User: A histidine in a loop rich in phenylalanine and glycine marks this site, beside a largely nonpolar helix. The target is an ApeI dehydratase-like domain-containing protein from a Planctomycetota bacterium.

Target sequence: MNLTKDLDAATLAFDAEAGSARLRFSGDELFFKGHFPEGPVLPAVVQVAAAVHFAGRALGREVRLAEVSRAKFMNPTGPGRELVMAMSLESGEDGRTKVKASIRDAGKEVAELTLRVL

Starting minibinder, 87 residues: SLEEPERIRVDRDGDAVRVTIRYPSGRVVRLRVDKDGQPLEAVPEYDDPDDEDEFLRYLLRDRDGRRVEVNILRLQGFVLHNARILN

Predicted complex (target, then binder):
Amino acid sequence: MNLTKDLDAATLAFDAEAGSARLRFSGDELFFKGHFPEGPVLPAVVQVAAAVHFAGRALGREVRLAEVSRAKFMNPTGPGRELVMAMSLESGEDGRTKVKASIRDAGKEVAELTLRVL
Amino acid sequence: SLEEPERIRVDRDGDAVRVTIRYPSGRVVRLRVDKDGQPLEAVPEYDDPDDEDEFLRYLLRDRDGRRVEVNILRLQGFVLHNARILN
């Protein structure tokens, strides 16, 4: 699986200055395969990966996850939905960048994340 | 490459469940899943990662038949775990 490729393909728009991305997953991604009694759901772990990915794009460099300090998932979402990620970046003393990200699906809260990347 | 869990236990804890993920390396990851919650645990990966991203999903049941979904994603130096109760 190449998660960077999947995230790039799902990107409808990215605005580094505003700290926002619009996404839509096709449903053909590996993390949608197999099981889903109530229909495919975007895994929470992939939502964290998306925040790391777009933080790297906003910073203009490759980044790595250093910490997940908060991860709250309020509502499920899935393929075919247009998602809006909004994030803010704050440089820290230790060379790490604090990333606060939210994901919304038609205005409905999907996730709130606080991460650190380096 | 992503180490597959050796064992995943799902134990009832009232209206919640406890998920225990044990790896062959001896690593143990624990998640406490409330009815509407979706906890996430991120653990650092010790080895030098030159592998591709990997994703694993497990559908499990507790003793009373309550369904639990566990997702595991290797992400460049971390392994992310989340779980949720299905209805």
């Amino acid at each position: 699986m190449n998660l960077t490729k999947d995230l790039d393909a799902a990107t409808l728009a990215f605005d580094a200055e505003a700290g926002s991305a619009r996404l839509r997953f096709s449903g053909d991604e590996l993390f949608f395969k197999g099981h889903f009694p109530e229909g495919p759901v975007l895994p929470a772990v992939v939502q964290v990966a998306a925040a790391v990915h777009f933080a790297g794009r906003a910073l203009g460099r490759e980044v790595r996850l250093a910490e997940v300090s908060r991860a709250k998932f309020m509502n499920p979402t899935g393929p075919g939905r247009e998602l809006v990620m909004a994030m803010s970046l704050e440089s820290g003393e230790d060379g790490r960048t604090k990333v606060k990200a939210s994901i919304r699906d038609a205005g409905k809260e999907v996730a709130e994340l606080t991460l650190r990347v380096l | 490459s992503l180490e597959e869990p050796e064992r995943i236990r799902v134990d009832r804890d009232g209206d919640a469940v406890r998920v225990t993920i044990r790896y062959p390396s001896g690593r143990v990851v624990r998640l406490r899943v409330d009815k509407d919650g979706q906890p996430l645990e991120a653990v650092p990966e010790y080895d030098d990662p030159d592998d591709e991203d990997e994703f694993l999903r497990y559908l499990l049941r507790d003793r009373d038949g309550r369904r639990v979904e566990v997702n595991i994603l290797r992400l460049q130096g971390f392994v992310l775990h989340n779980a949720r109760i299905l209805n």

How are mutations judged?

Advisor: Structures and binding effects alike are predicted from modelled interfaces, not measured. Each step is compared with the template, the best design so far. Mutated positions belong to the binder, and the residues they contact belong to the target.

User: First come L80F and R84T, on strand 7. L80 packs against the helical V45 and V48, and R84 against V41. What happens?

Advisor: Predicted affinity is much lower. F80 reaches L65 and V68 as well, but T84 loses steady contact, and the binder's A42 and R67 disengage. The ring may crowd the interface, though either mutation could be responsible.

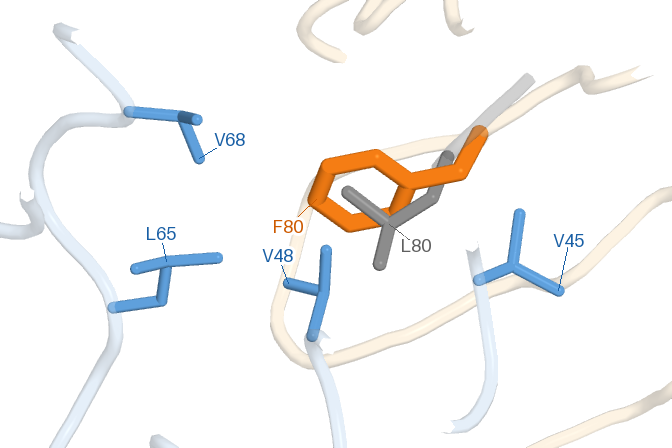
L80F near V45, V48, L65 and V68, with the old side chain gray, the new one orange and target residues blue. These views use one predicted model apiece and draw its polar contacts as dashes; the text counts only contacts that most of the models share.

User: What about R57P and F78Y? R57, on strand 5, hydrogen-bonds to the K33 backbone and rests on F36. F78, on strand 7, covers L65 and A66.

Advisor: The pair is expected to reduce affinity. Y78 keeps only L65, while P57 merely brushes the loop. Proline cannot donate arginine's hydrogen bond, and a new salt bridge from the binder's R67 to E38 apparently fails to compensate.

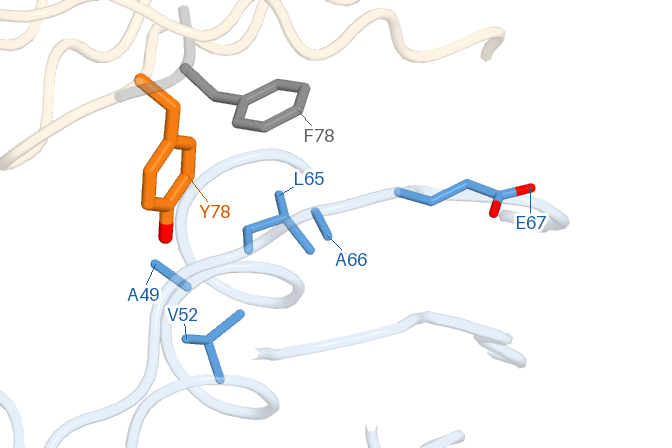
F78Y beside L65 and A66.

User: And F55I with L86E? F55, on strand 5, nestles among M1, F31, P43 and V45, while L86, in the tail, grazes P37.

Advisor: This design ranks lower. I55 no longer reaches V45, and E86 finds no steady partner. Isoleucine probably fills this nonpolar hollow less well than a ring.

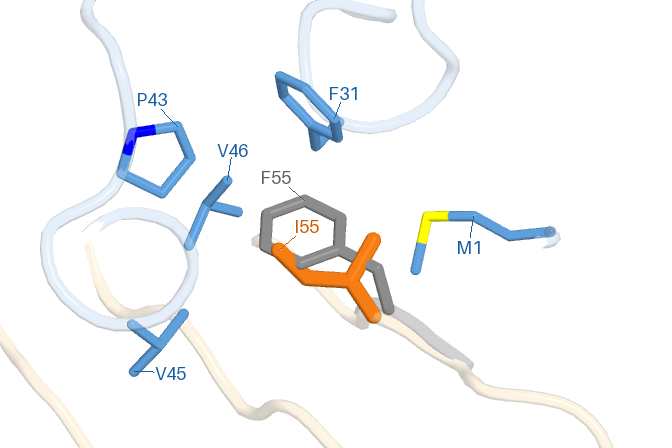
F55I among M1, F31, P43 and V45.

User: Suppose F55I comes with F78E, changing the ring on L65 and A66 too?

Advisor: That is predicted to be strongly deleterious, and no reliable binding arrangement emerges. Since F55I still allows one alongside L86E, the charge facing a nonpolar patch is a likely aggravating factor.

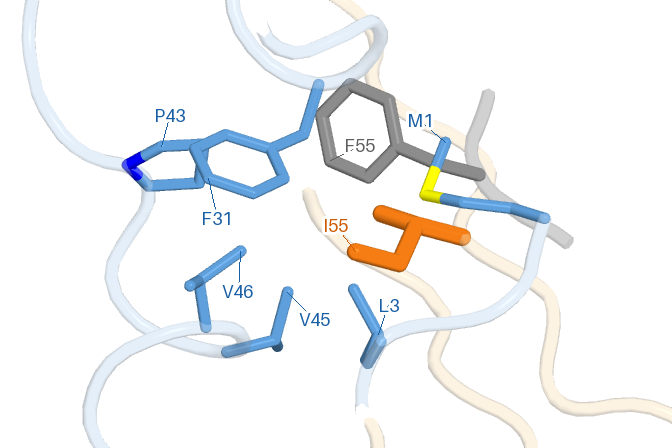
F55I with M1, L3, F31 and V45.

User: How do F55Q and Q76Y fare? F55 occupies its hollow, and the loop residue Q76 skims V63 and R64.

Advisor: They rank far lower, with the binder's placement uncertain. A polar amide seems a poor match for the hollow, but the tyrosine may contribute.

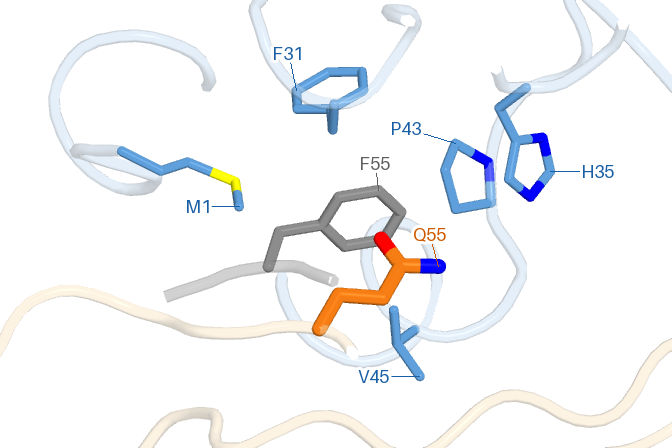
F55Q near M1, F31, P43 and V45.

User: Next are F78L and N82S. F78 lies on L65 and A66, and N82, along the same strand, on A44 and V45.

Advisor: Predicted affinity is higher, and this becomes the template. L78 keeps both partners, S82 pulls back from the helix, and the binder's L80 gains L65. Smaller side chains may let the strand settle, or removing an amide from a nonpolar surface may help.

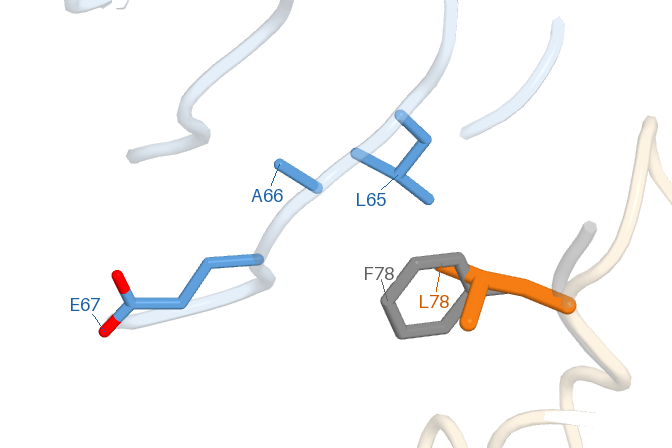
F78L beside L65, A66 and E67.

User: What do R57Y and L80S do? R57 holds K33 and F36, and L80 now spans V45, V48 and L65.

Advisor: They are expected to reduce affinity sharply. The binder adopts a different pose, with Y57 against P37 and S80 hardly reaching V45. Giving up both the loop hydrogen bond and central nonpolar packing plausibly unseats it.

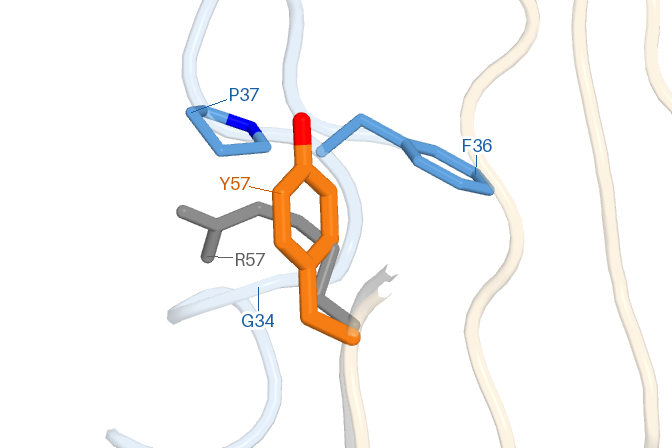
R57Y near G34, F36 and P37, with the old binder laid onto the new pose.

User: And F55L with L73K? L73, on strand 6, touches L3 and shares V45 with F55.

Advisor: The design ranks far lower and has no dependable pose. Burying lysine's charge is probably costly, especially with the neighboring ring gone.

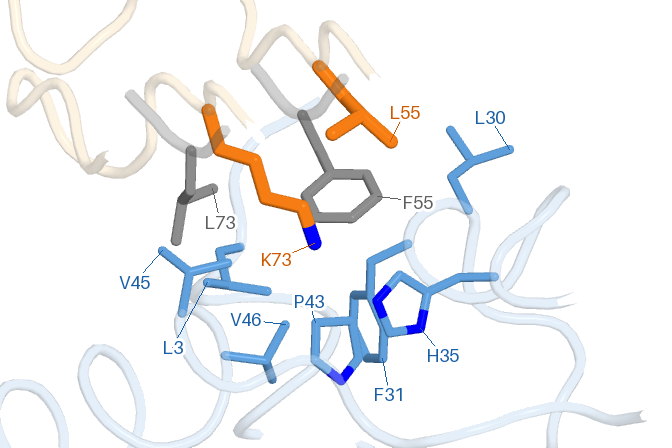
L73K and F55L around L3, F31 and V45.

User: Consider E52R and F55Y. E52, in a loop, only brushes M1, which F55 contacts along with F31, P43 and V45.

Advisor: These are predicted to be neutral, so the template stays. R52 has no steady partner, and Y55 retains M1, F31 and V45. Keeping an aromatic ring appears to preserve the essential packing.

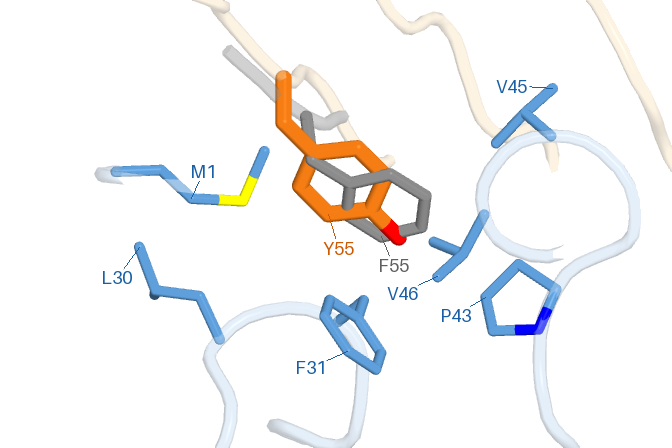
F55Y among M1, F31, P43 and V45.

User: What of D47P and L75A? D47 sits in a loop with no lasting target contact, and L75, on strand 6, meets A49.

Advisor: Predicted affinity is about unchanged. P47 stays clear, A75 touches L3, and the binder's E52 and D53 form hydrogen bonds with the M1 backbone. These may offset the packing lost, so leucine seems dispensable here.

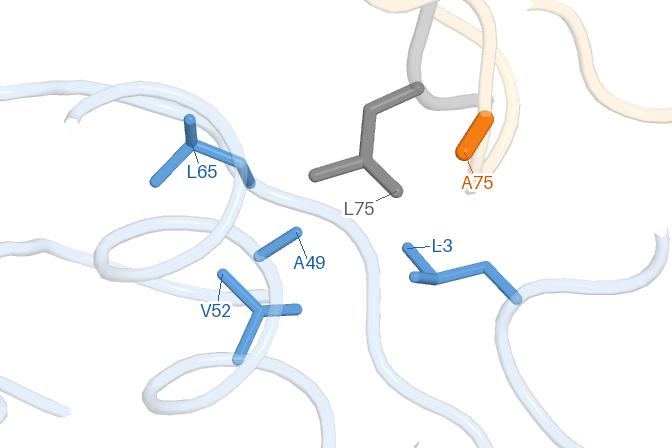
L75A near L3, A49 and V52.

User: Then D47F, at that same free position, with R67V? R67, on strand 6, leans on P37.

Advisor: The design ranks about level with the template. Neither new side chain engages the target steadily, suggesting that the P37 contact contributes little.

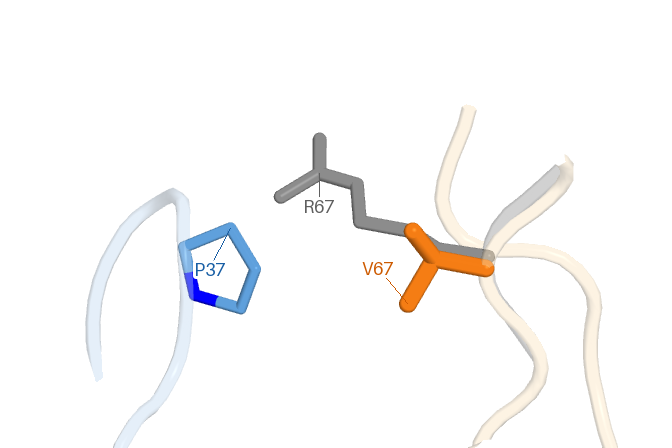
R67V beside P37.

User: How about D53I and L73F? D53, in a loop, packs against L3 and hydrogen-bonds to its backbone, while L73 touches L3 and V45.

Advisor: Predicted affinity is far lower, and the binder cannot be placed with confidence. Isoleucine's side chain cannot make that bond, and phenylalanine may be too bulky, but their effects are inseparable here.

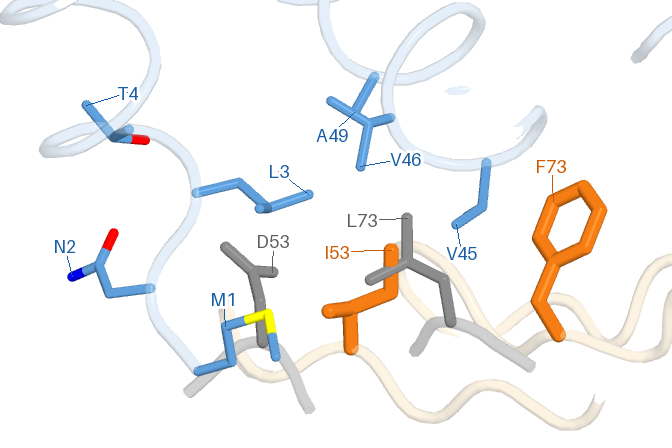
D53I and L73F around M1, L3 and V45.

User: What if F55L and R57I change the ring in the hollow and the arginine on K33 and F36 together?

Advisor: They are predicted to be strongly deleterious. L55 holds M1 and F31 but loses P43 and V45, and I57 just grazes L30 and F31. Neither aliphatic side chain seems able to take over its predecessor's role.

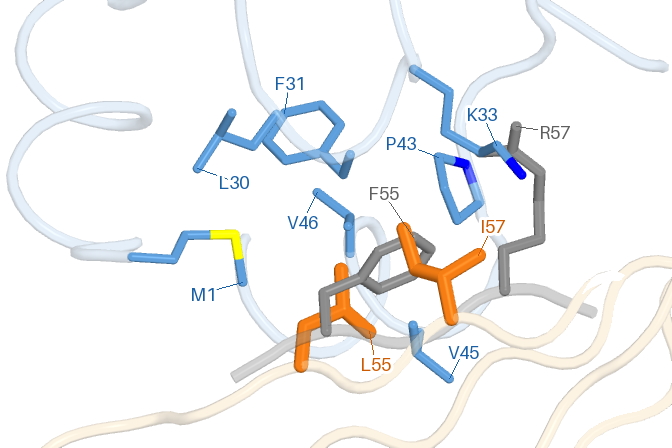
F55L and R57I near M1, F31, K33 and V45.

User: Now Q76G and L78M. Q76 skims V63 and R64, and L78 rests on L65 and A66.

Advisor: The pair is expected to enhance affinity and is carried into the template. M78 packs against L65, and G76 barely reaches R64. Elsewhere, the binder's A42 regains V68 and its E52 bonds to the M1 backbone. Glycine may ease the turn, or flexible methionine may fit the edge better.

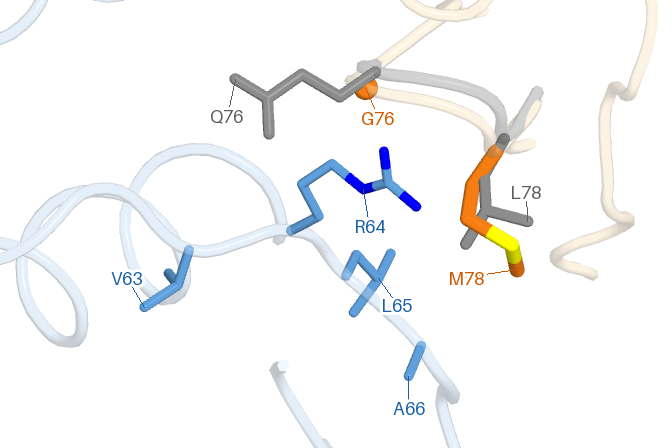
L78M and Q76G beside V63, R64, L65 and A66.

User: What follows from R57A and M78L? R57 now bonds to the backbones of F31 and K33 and rests on F36, while M78 touches L65.

Advisor: Predicted affinity is lower. L78 recovers A66, but A57 touches only H35, and the binder shifts, pulling its L40 off A44 and V45. Arginine's hydrogen bonds likely help position the sheet, although the return to leucine may also matter.

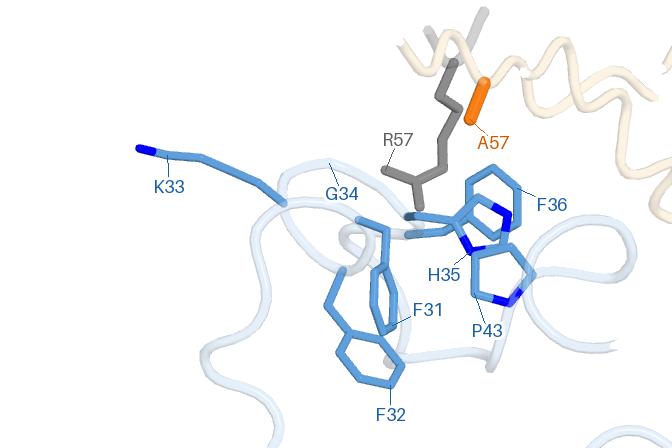
R57A beside F31, K33, H35 and F36.

User: And D51E with L59E? D51 is a loop residue without a steady partner, and L59, on strand 5, grazes H35.

Advisor: They are predicted to be neutral. E51 stays free and E59 still grazes H35. The binder's E52 and D53 lose their bonds to M1 and L3, which suggests those bonds are not essential.

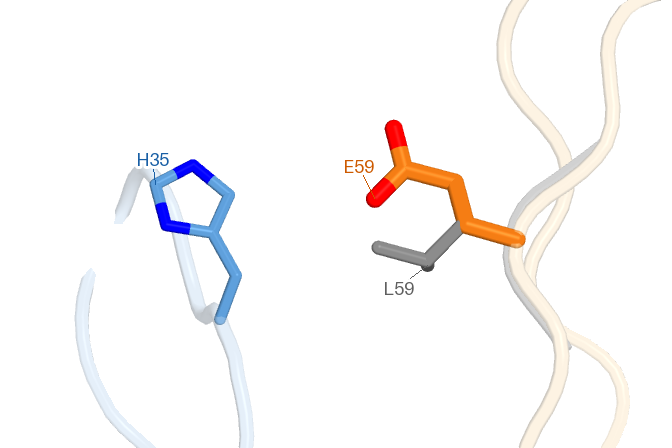
L59E beside H35.

User: What about L40F with R57A? L40, on strand 4, contacts A44, V45, V68 and F73, and R57 grips the F31 and K33 backbones.

Advisor: This ranks far lower. F40 adds V48 and A71, but the pose shifts, A57 meets only H35, and the binder's L80 leaves V48. The ring may displace its neighbor just as the loop anchor is removed.

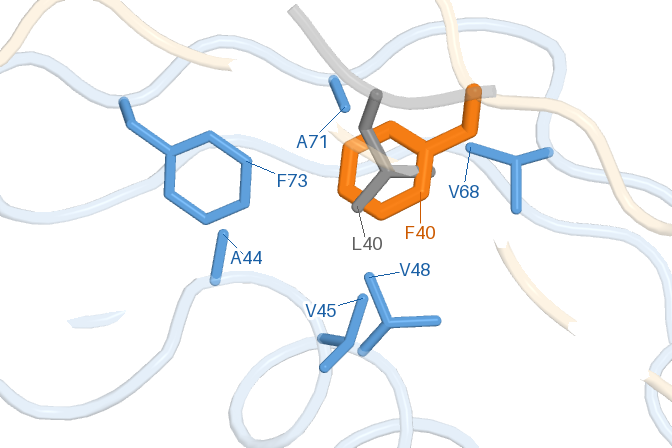
L40F among A44, V45, V48, V68, A71 and F73.

User: And L40F at that same patch with L60V, a strand 5 position lacking steady target contact?

Advisor: That is expected to reduce affinity. F40 gains V48 and A71 but loses A44, and V60 remains out of contact. With R57 intact, the ring is the likelier cause, so touching more residues need not mean a better fit.

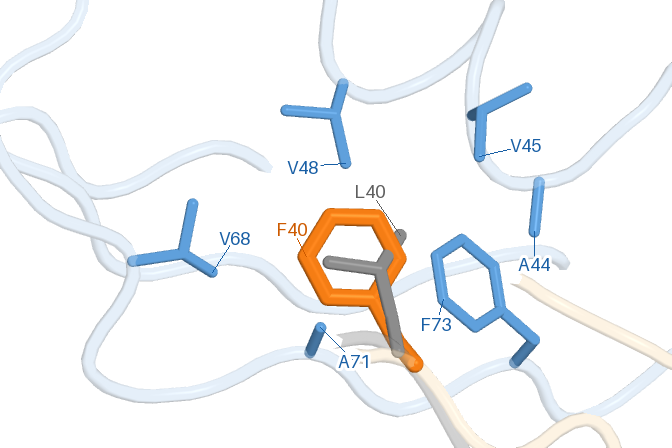
L40F near A44, V48, A71 and F73.

User: How do A42M and M78L compare with the template? A42, on strand 4, faces V68, and M78 faces L65.

Advisor: Predicted affinity is much lower. Both keep their partners, but the binder's L40 loses A44 and F73. Because leucine at 78 serves in an earlier template, the longer M42 is the main suspect, perhaps wedging the strand away.

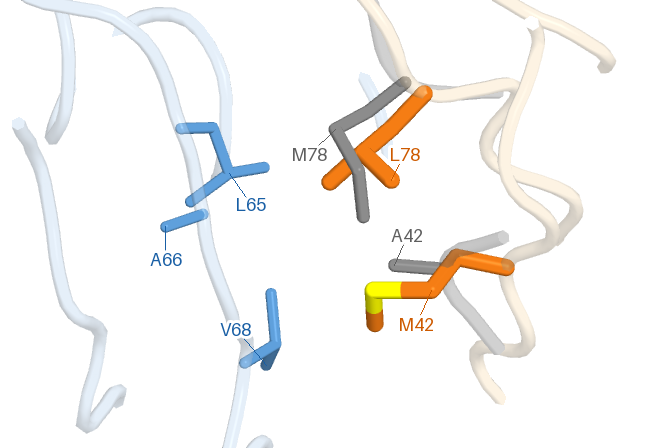
M78L and A42M beside L65, A66 and V68.

User: Which design comes out best?

Advisor: The one carrying Q76G, F78M and N82S. It ranks far higher than the start, and its predicted interface is confident.

Final sequence: SLEEPERIRVDRDGDAVRVTIRYPSGRVVRLRVDKDGQPLEAVPEYDDPDDEDEFLRYLLRDRDGRRVEVNILRLGGMVLHSARILN

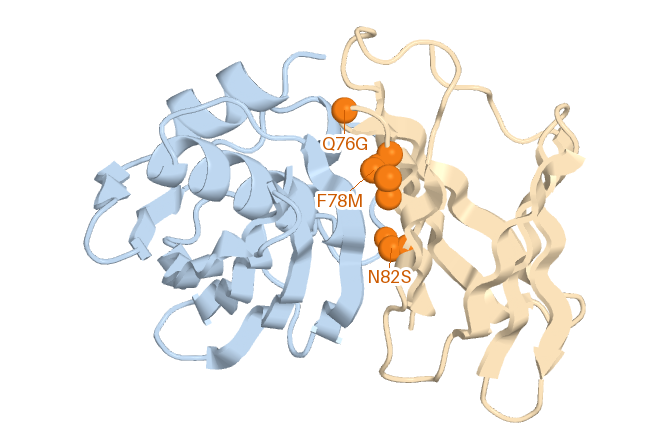
The final complex, with the target pale blue, the binder pale orange and side chains that differ from the start as orange spheres.

User: So what does this target want from a binder?

Advisor: The predictions favor a sheet that lays moderately sized nonpolar side chains over the helix around V45, with leucines at binder positions 40, 73 and 80 and a small alanine at 42. Position 55 suits an aromatic ring against M1 and F31, and position 57 an arginine that bonds to the backbone of the target's histidine-bearing loop. Methionine at 78, facing L65, does well alongside glycine at 76 and serine at 82, while positions 47, 51, 59, 67 and 75 appear tolerant.

Every mutation is tested with a partner, so individual assignments remain inferences. With that caveat, the predictions favor avoiding extra bulk at 40, 42, 73 and 80, charges at 73 and 78, and loss of either the ring at 55 or the arginine at 57.